Target, ribosome maturation factor RimM from Bacteroidota: MASLRLENCVRIGYFQRTHGIEGTLVLDFSPEWGLSLASTTILILEINGLPVPWFIAEYGIRITSANTALVDLEWIEDDASAQKLCGLKVFLEKKEVIPAGKDQNYGTYEGFTIVDEQDEPVGLIIAENDYSGNFVFSVKTKKGTILVPYHPDLLIKADARQKKLTMQLPPGLVGI

Starting nanobody, numbered sequentially along the chain: EVQLVESGGGLVQAGGSLRLSCVASGISLSSSPMAWYRQPPGNERDWVATIRRKKTPYADSVKGRFTVSRDNAKNTLYLQMNSLEPEDTATYYCWDPIQVIWGQGTLVTVSS

The structures and binding effects described here may be plausible, but all are predictions rather than measurements.

## Variant 1: R52→T + I98→G

Problem: How does R52→T + I98→G alter the binder's predicted interaction with the target?

Solution: The interaction is greatly diminished. In the starting design, our current lead, CDR2's R52 lies against target F55 and forms a salt bridge with target E74, while CDR3's I98 packs against target W54 and K84. The variant has no reliable bound model. Glycine strips away a hydrophobic side chain, a plausible cause, but neither mutation is tested alone.

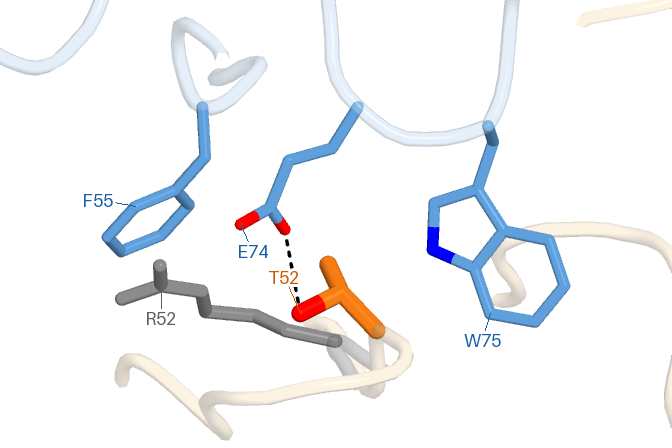
R52→T near target F55, E74 and W75, with the old side chain gray, the new one orange and target residues blue. The close-ups each come from a single predicted structure, whose polar contacts are dashed; the discussion ignores those that don't recur across predictions.

## Variant 2: P97→L

Problem: Where should P97→L rank against the current lead in predicted binding?

Solution: About level. In CDR3, leucine touches the same target residues as proline, V52 and W54, so one nonpolar side chain seems to stand in for another. Binder R45 also picks up target L50, and binder V100 reaches target I47, without a clear benefit. Proline stays.

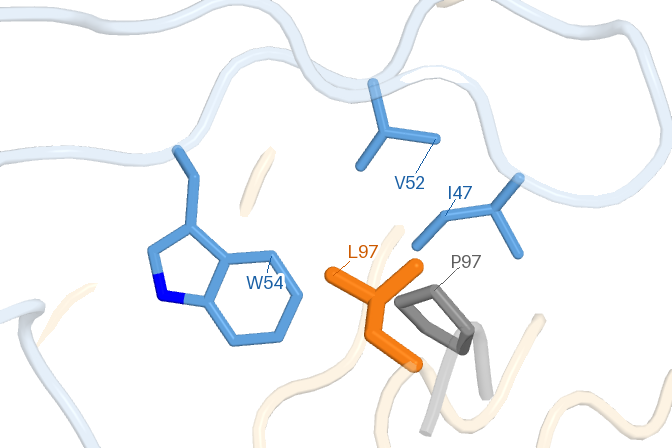
P97→L beside target I47, V52 and W54.

## Variant 3: I98→Y

Problem: Does I98→Y improve predicted binding?

Solution: No, it makes it far worse. Isoleucine rests against target W54 and K84, whereas tyrosine leaves the binder with no convincing placement. This site probably suits an aliphatic side chain better than a bulky ring with a polar tip.

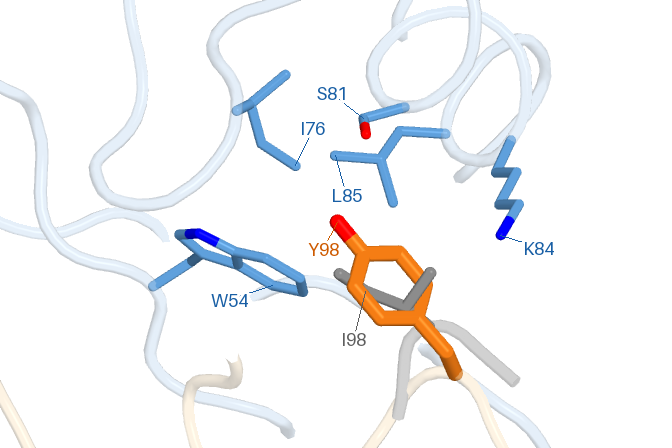
I98→Y among target W54, I76, S81, K84 and L85.

## Variant 4: R52→K + P97→V

Problem: Is R52→K + P97→V expected to cost us any binding?

Solution: Yes, a great deal. Lysine keeps the positive charge facing target E74, and valine keeps a nonpolar group for target V52 and W54, yet no trustworthy complex emerges. Lysine's shorter reach or valine's branching next to the backbone could be responsible.

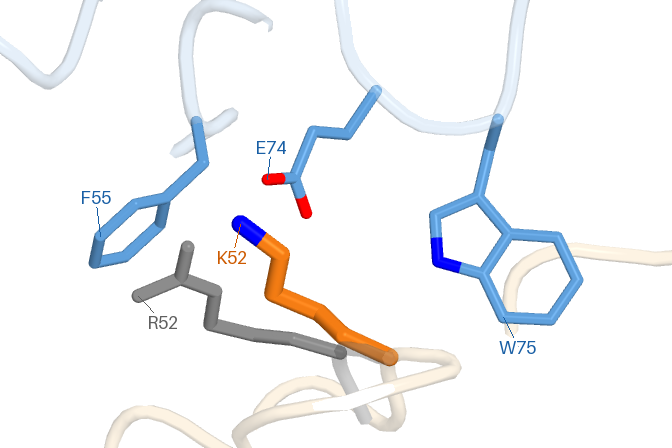
R52→K near target F55, E74 and W75.

## Variant 5: S31→G + P97→V

Problem: Should S31→G + P97→V be considered a predicted downgrade from the current lead?

Solution: Yes, a large one. S31 in CDR1 only grazes target W75, while P97 sits against target V52 and W54. With both replaced, the binding position becomes uncertain. Valine at 97 is shared with the previous variant, making it a suspect, though glycine could also loosen CDR1.

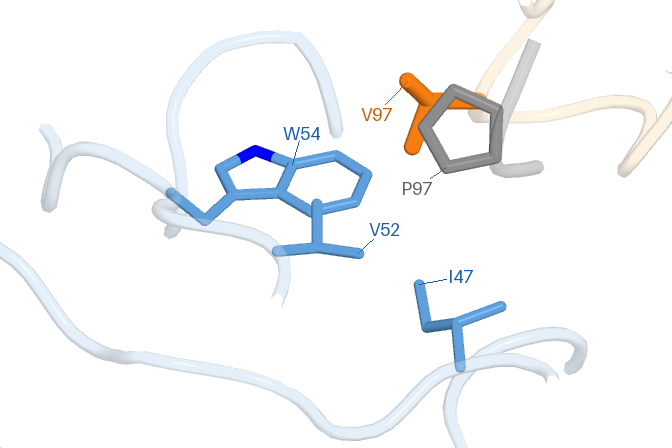
P97→V beside target I47, V52 and W54.

## Variant 6: P33→F + R52→K

Problem: What does P33→F + R52→K do to the modelled interaction?

Solution: It leaves its strength roughly unaltered. In CDR1, phenylalanine keeps proline's contacts with target W54 and W75 and adds target V52. Binder K52 still touches target F55 and E74, but the salt bridge is gone. Extra packing may offset that loss, or neither may matter much. We keep the current lead.

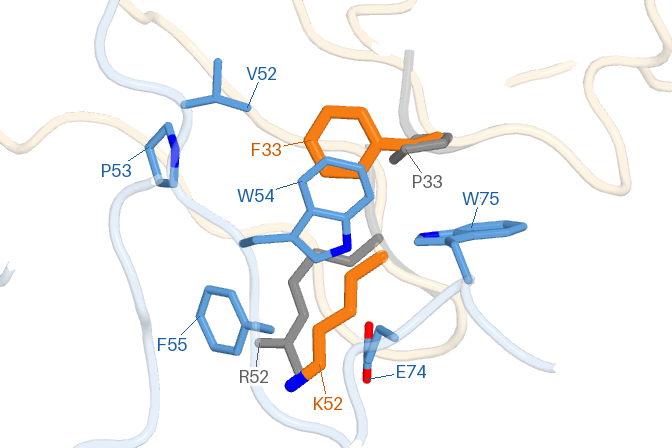
P33→F + R52→K against target V52, W54, F55, E74 and W75.

## Variant 7: S32→D + P97→D

Problem: How does S32→D + P97→D rank against the current lead in predicted binding?

Solution: Far below it. S32 in CDR1 brushes target W75, and P97 covers target V52 and W54. The aspartate variant finds no dependable fit. Burying negative charge against these hydrophobic residues is probably costly, though we can't divide the blame between the mutations.

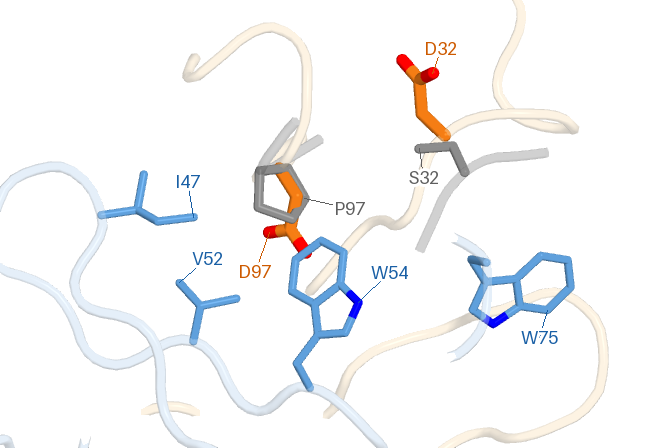
P97→D + S32→D near target I47, V52, W54 and W75.

## Variant 8: S32→T

Problem: Is S32→T predicted to improve binding?

Solution: Yes. Threonine, like serine, makes only glancing contact with target W75, so the contacts don't explain the gain. Its extra methyl group might help steady CDR1. This variant becomes the current lead.

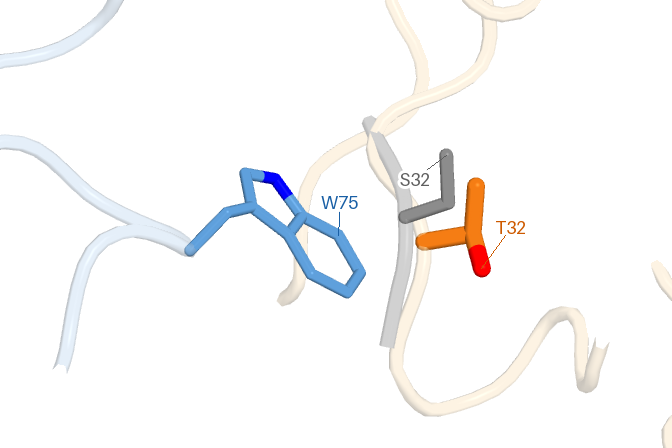
S32→T next to target W75.

## Variant 9: R53→L + W95→L

Problem: Does R53→L + W95→L cost anything in predicted binding?

Solution: Yes, the loss is severe. CDR2's R53 lies against target W75 and forms a salt bridge with target E77. CDR3's W95 spans target I47, N48, L50 and V52. Leucine offers neither the charge nor the broad ring, and the binder can no longer be placed reliably. Either loss could account for that.

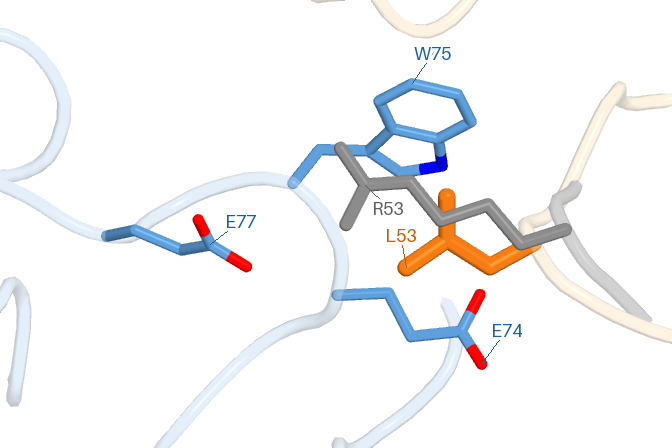
R53→L near target E74, W75 and E77.

## Variant 10: T32→S + P97→Y

Problem: Is T32→S + P97→Y a downgrade in predicted binding?

Solution: Yes, a steep one, and no credible complex forms. Restoring serine near target W75 undoes the earlier helpful mutation. But the starting design had a defined interface with that serine, so suspicion falls on tyrosine, which may be too large for proline's place against target V52.

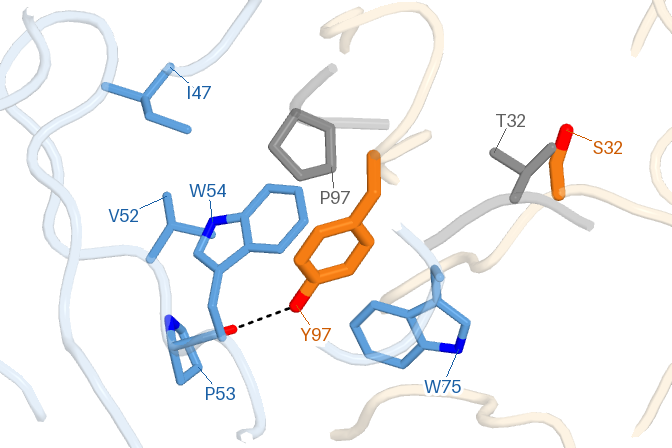
P97→Y + T32→S near target V52, P53, W54 and W75.

## Variant 11: S31→G + R52→K

Problem: How does S31→G + R52→K change the computed interaction?

Solution: It weakens it sharply. The current lead's S31 skims target W75 and its R52 engages target F55 and E74, but the variant has no well-defined bound position. Lysine was tolerated alongside P33→F, so either that partner compensated or glycine at 31 does the harm here.

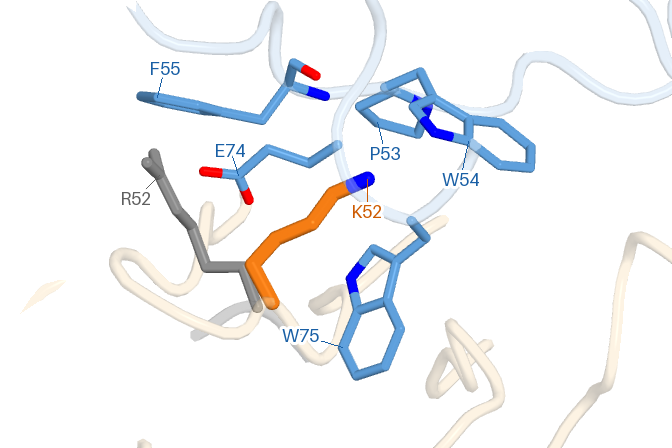
R52→K near target W54, F55, E74 and W75.

## Variant 12: R52→G + V100→F

Problem: Where does R52→G + V100→F stand against the current lead in predicted binding?

Solution: Above it. Glycine gives up the salt bridge to target E74 and most of the contact with target F55, but its neighbors step in. Binder R53 now touches target E74 and hydrogen-bonds to it through the backbone, and binder K55 settles against target F55. Removing the arginine may let CDR2 sit closer.

In CDR3, V100 barely reached target N48, whereas F100 packs against hydrophobic target I47. Binder W95 loses its contact with target L50. Neither mutation can take sole credit, and both enter the current lead.

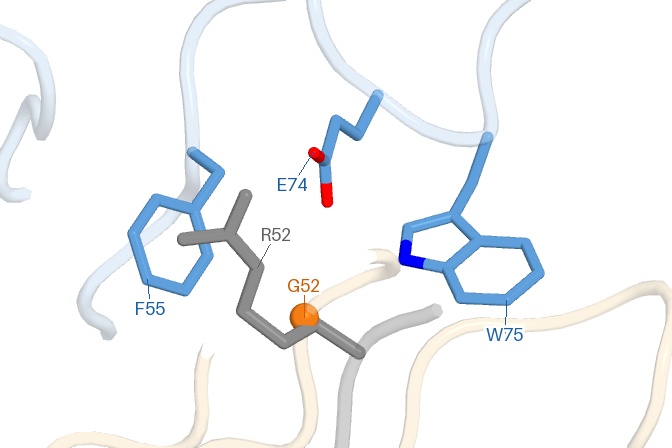
R52→G beside target F55, E74 and W75.

## Variant 13: K55→R + P97→H

Problem: Does K55→R + P97→H improve modelled binding?

Solution: No, it makes it much worse. Binder R55 stays on target F55 and adds a salt bridge to target E74. Binder H97 stays on target V52 and W54 and adds a hydrogen bond to the backbone of target P53. However, binder W95 loses target V52, and binder I98 loses target W54 and I76. The new polar bonds appear to come at the expense of more valuable hydrophobic packing.

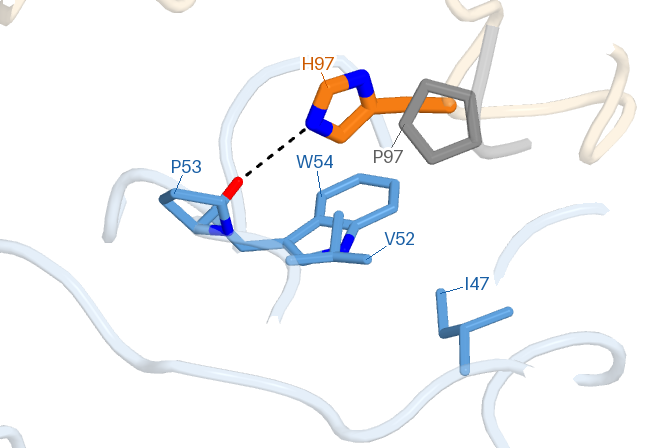
P97→H against target V52, P53 and W54.

## Variant 14: S31→R + P97→H

Problem: Do we expect to lose any binding with S31→R + P97→H?

Solution: Yes, a lot. Arginine at 31 gives up serine's faint contact with target W75, and histidine again bonds to the backbone of target P53. Binder D46 gains target S3 and binder F100 gains target L85, but binder P33, W95 and I98 lose target W54, V52 and I76, respectively. The last two losses occur in both histidine variants, suggesting that its ring displaces its CDR3 neighbors.

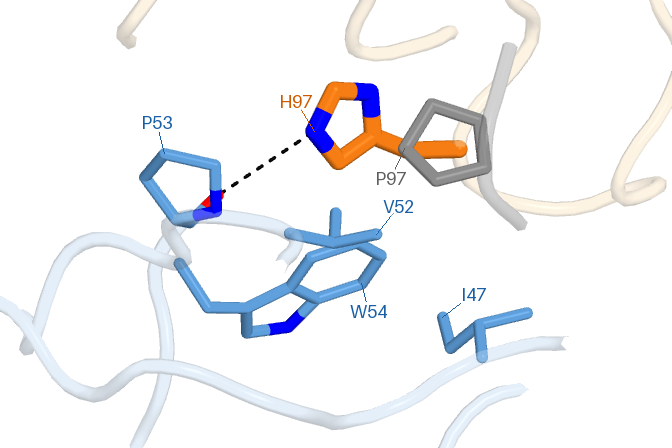
P97→H near target I47, V52, P53 and W54.

## Variant 15: S31→A + R53→K

Problem: Should we count S31→A + R53→K as a predicted downgrade?

Solution: No, it is essentially a lateral move. Alanine grazes target W75 as serine did. Lysine preserves arginine's packing on target E74 and W75, the backbone hydrogen bond to E74 and the salt bridge to target E77. Either long, positive side chain seems to serve here. The current lead stands.

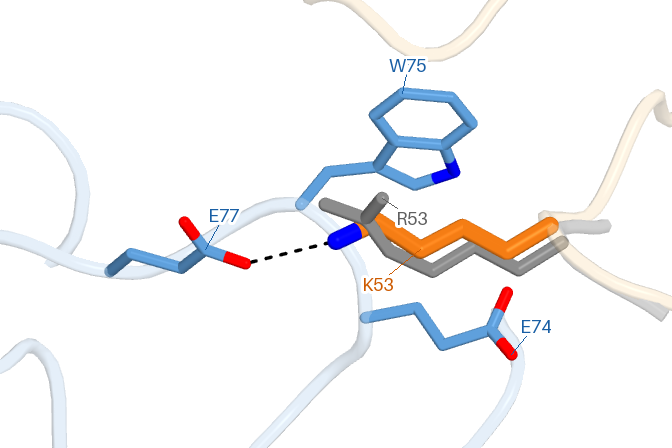
R53→K with target E74, W75 and E77.

## Variant 16: I98→L + Q99→S

Problem: What effect does I98→L + Q99→S have on the predicted interaction?

Solution: The interaction is enhanced. In the current lead, I98 touches target W54 and I76. Leucine keeps both and adds target K84 and L85, perhaps because branching farther from the backbone fits this patch better. Next door, serine drops glutamine's slight contact with target K84, while binder I51 gains a backbone hydrogen bond to target W75. Leucine is the likelier contributor, but it isn't tested alone, and we carry both mutations forward.

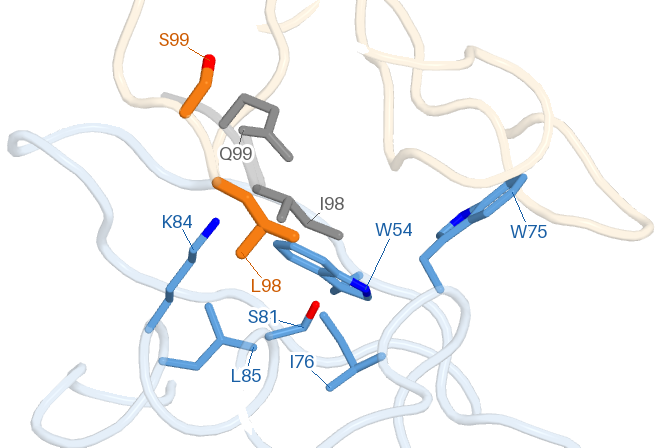
I98→L + Q99→S near target W54, I76, K84 and L85.

## Variant 17: T56→I + P57→L

Problem: How should T56→I + P57→L rank against the current lead in computed binding?

Solution: Above it. In CDR2, T56 had no consistent target contact, while isoleucine just reaches target F55. Leucine keeps proline's contact with F55 and extends to target I42. Binder T50 now also touches target F55 and hydrogen-bonds to the backbone of target P53, although binder R45 loses target L50. Fuller coverage of this hydrophobic patch plausibly explains the gain, and we keep both mutations.

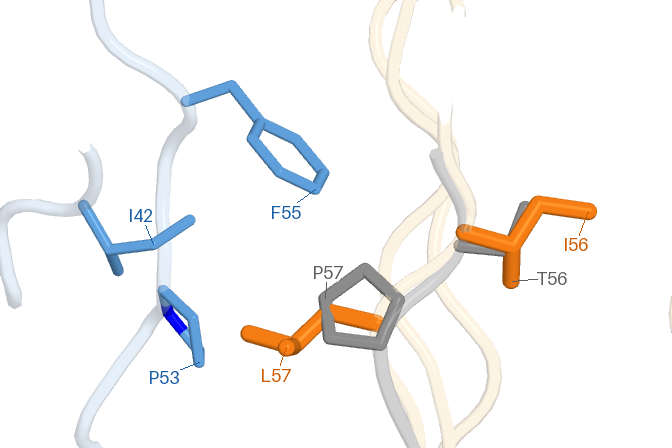
P57→L + T56→I beside target I42, P53 and F55.

## What this target wants

The best design is variant 17, carrying S32→T + R52→G + T56→I + P57→L + I98→L + Q99→S + V100→F. It has a confidently modelled interface and is predicted to bind far better than the start.

Final sequence: EVQLVESGGGLVQAGGSLRLSCVASGISLSSTPMAWYRQPPGNERDWVATIGRKKILYADSVKGRFTVSRDNAKNTLYLQMNSLEPEDTATYYCWDPLSFIWGQGTLVTVSS

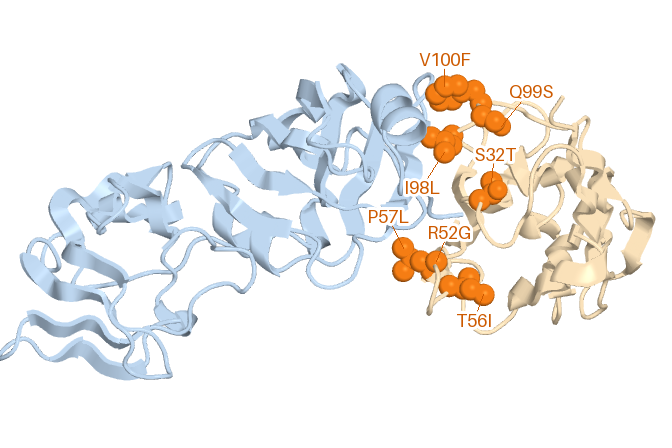
The final complex, with the target pale blue, the binder pale orange and side chains that differ from the start as orange spheres.

The predictions favor hydrophobic coverage of the target's strand from L50 to F55 and the residues around it. Binder W95, F100 and W102 supply aromatic rings for the patch formed by target I47, L50 and V52. Prolines at binder positions 33 and 97 meet target W54, and leucines at 57 and 98 reach target I42 and F55 on one side and I76 and L85 on the other. Binder Y37 and T50 add hydrogen bonds to the strand's backbone.

In the binder's CDR2, the models favor a long, positive side chain at 53 to pair with target E77. Position 52 can do without its salt bridge: glycine works there, at least alongside F100. In CDR1, threonine is preferred to serine at 32.

The predictions argue against tyrosine at binder position 98. Glycine at 31 or 98, and valine, aspartate, tyrosine or histidine at 97, also look risky, though each appears only with a second mutation. Above all, they disfavor gaining polar bonds at the cost of CDR3's hydrophobic packing.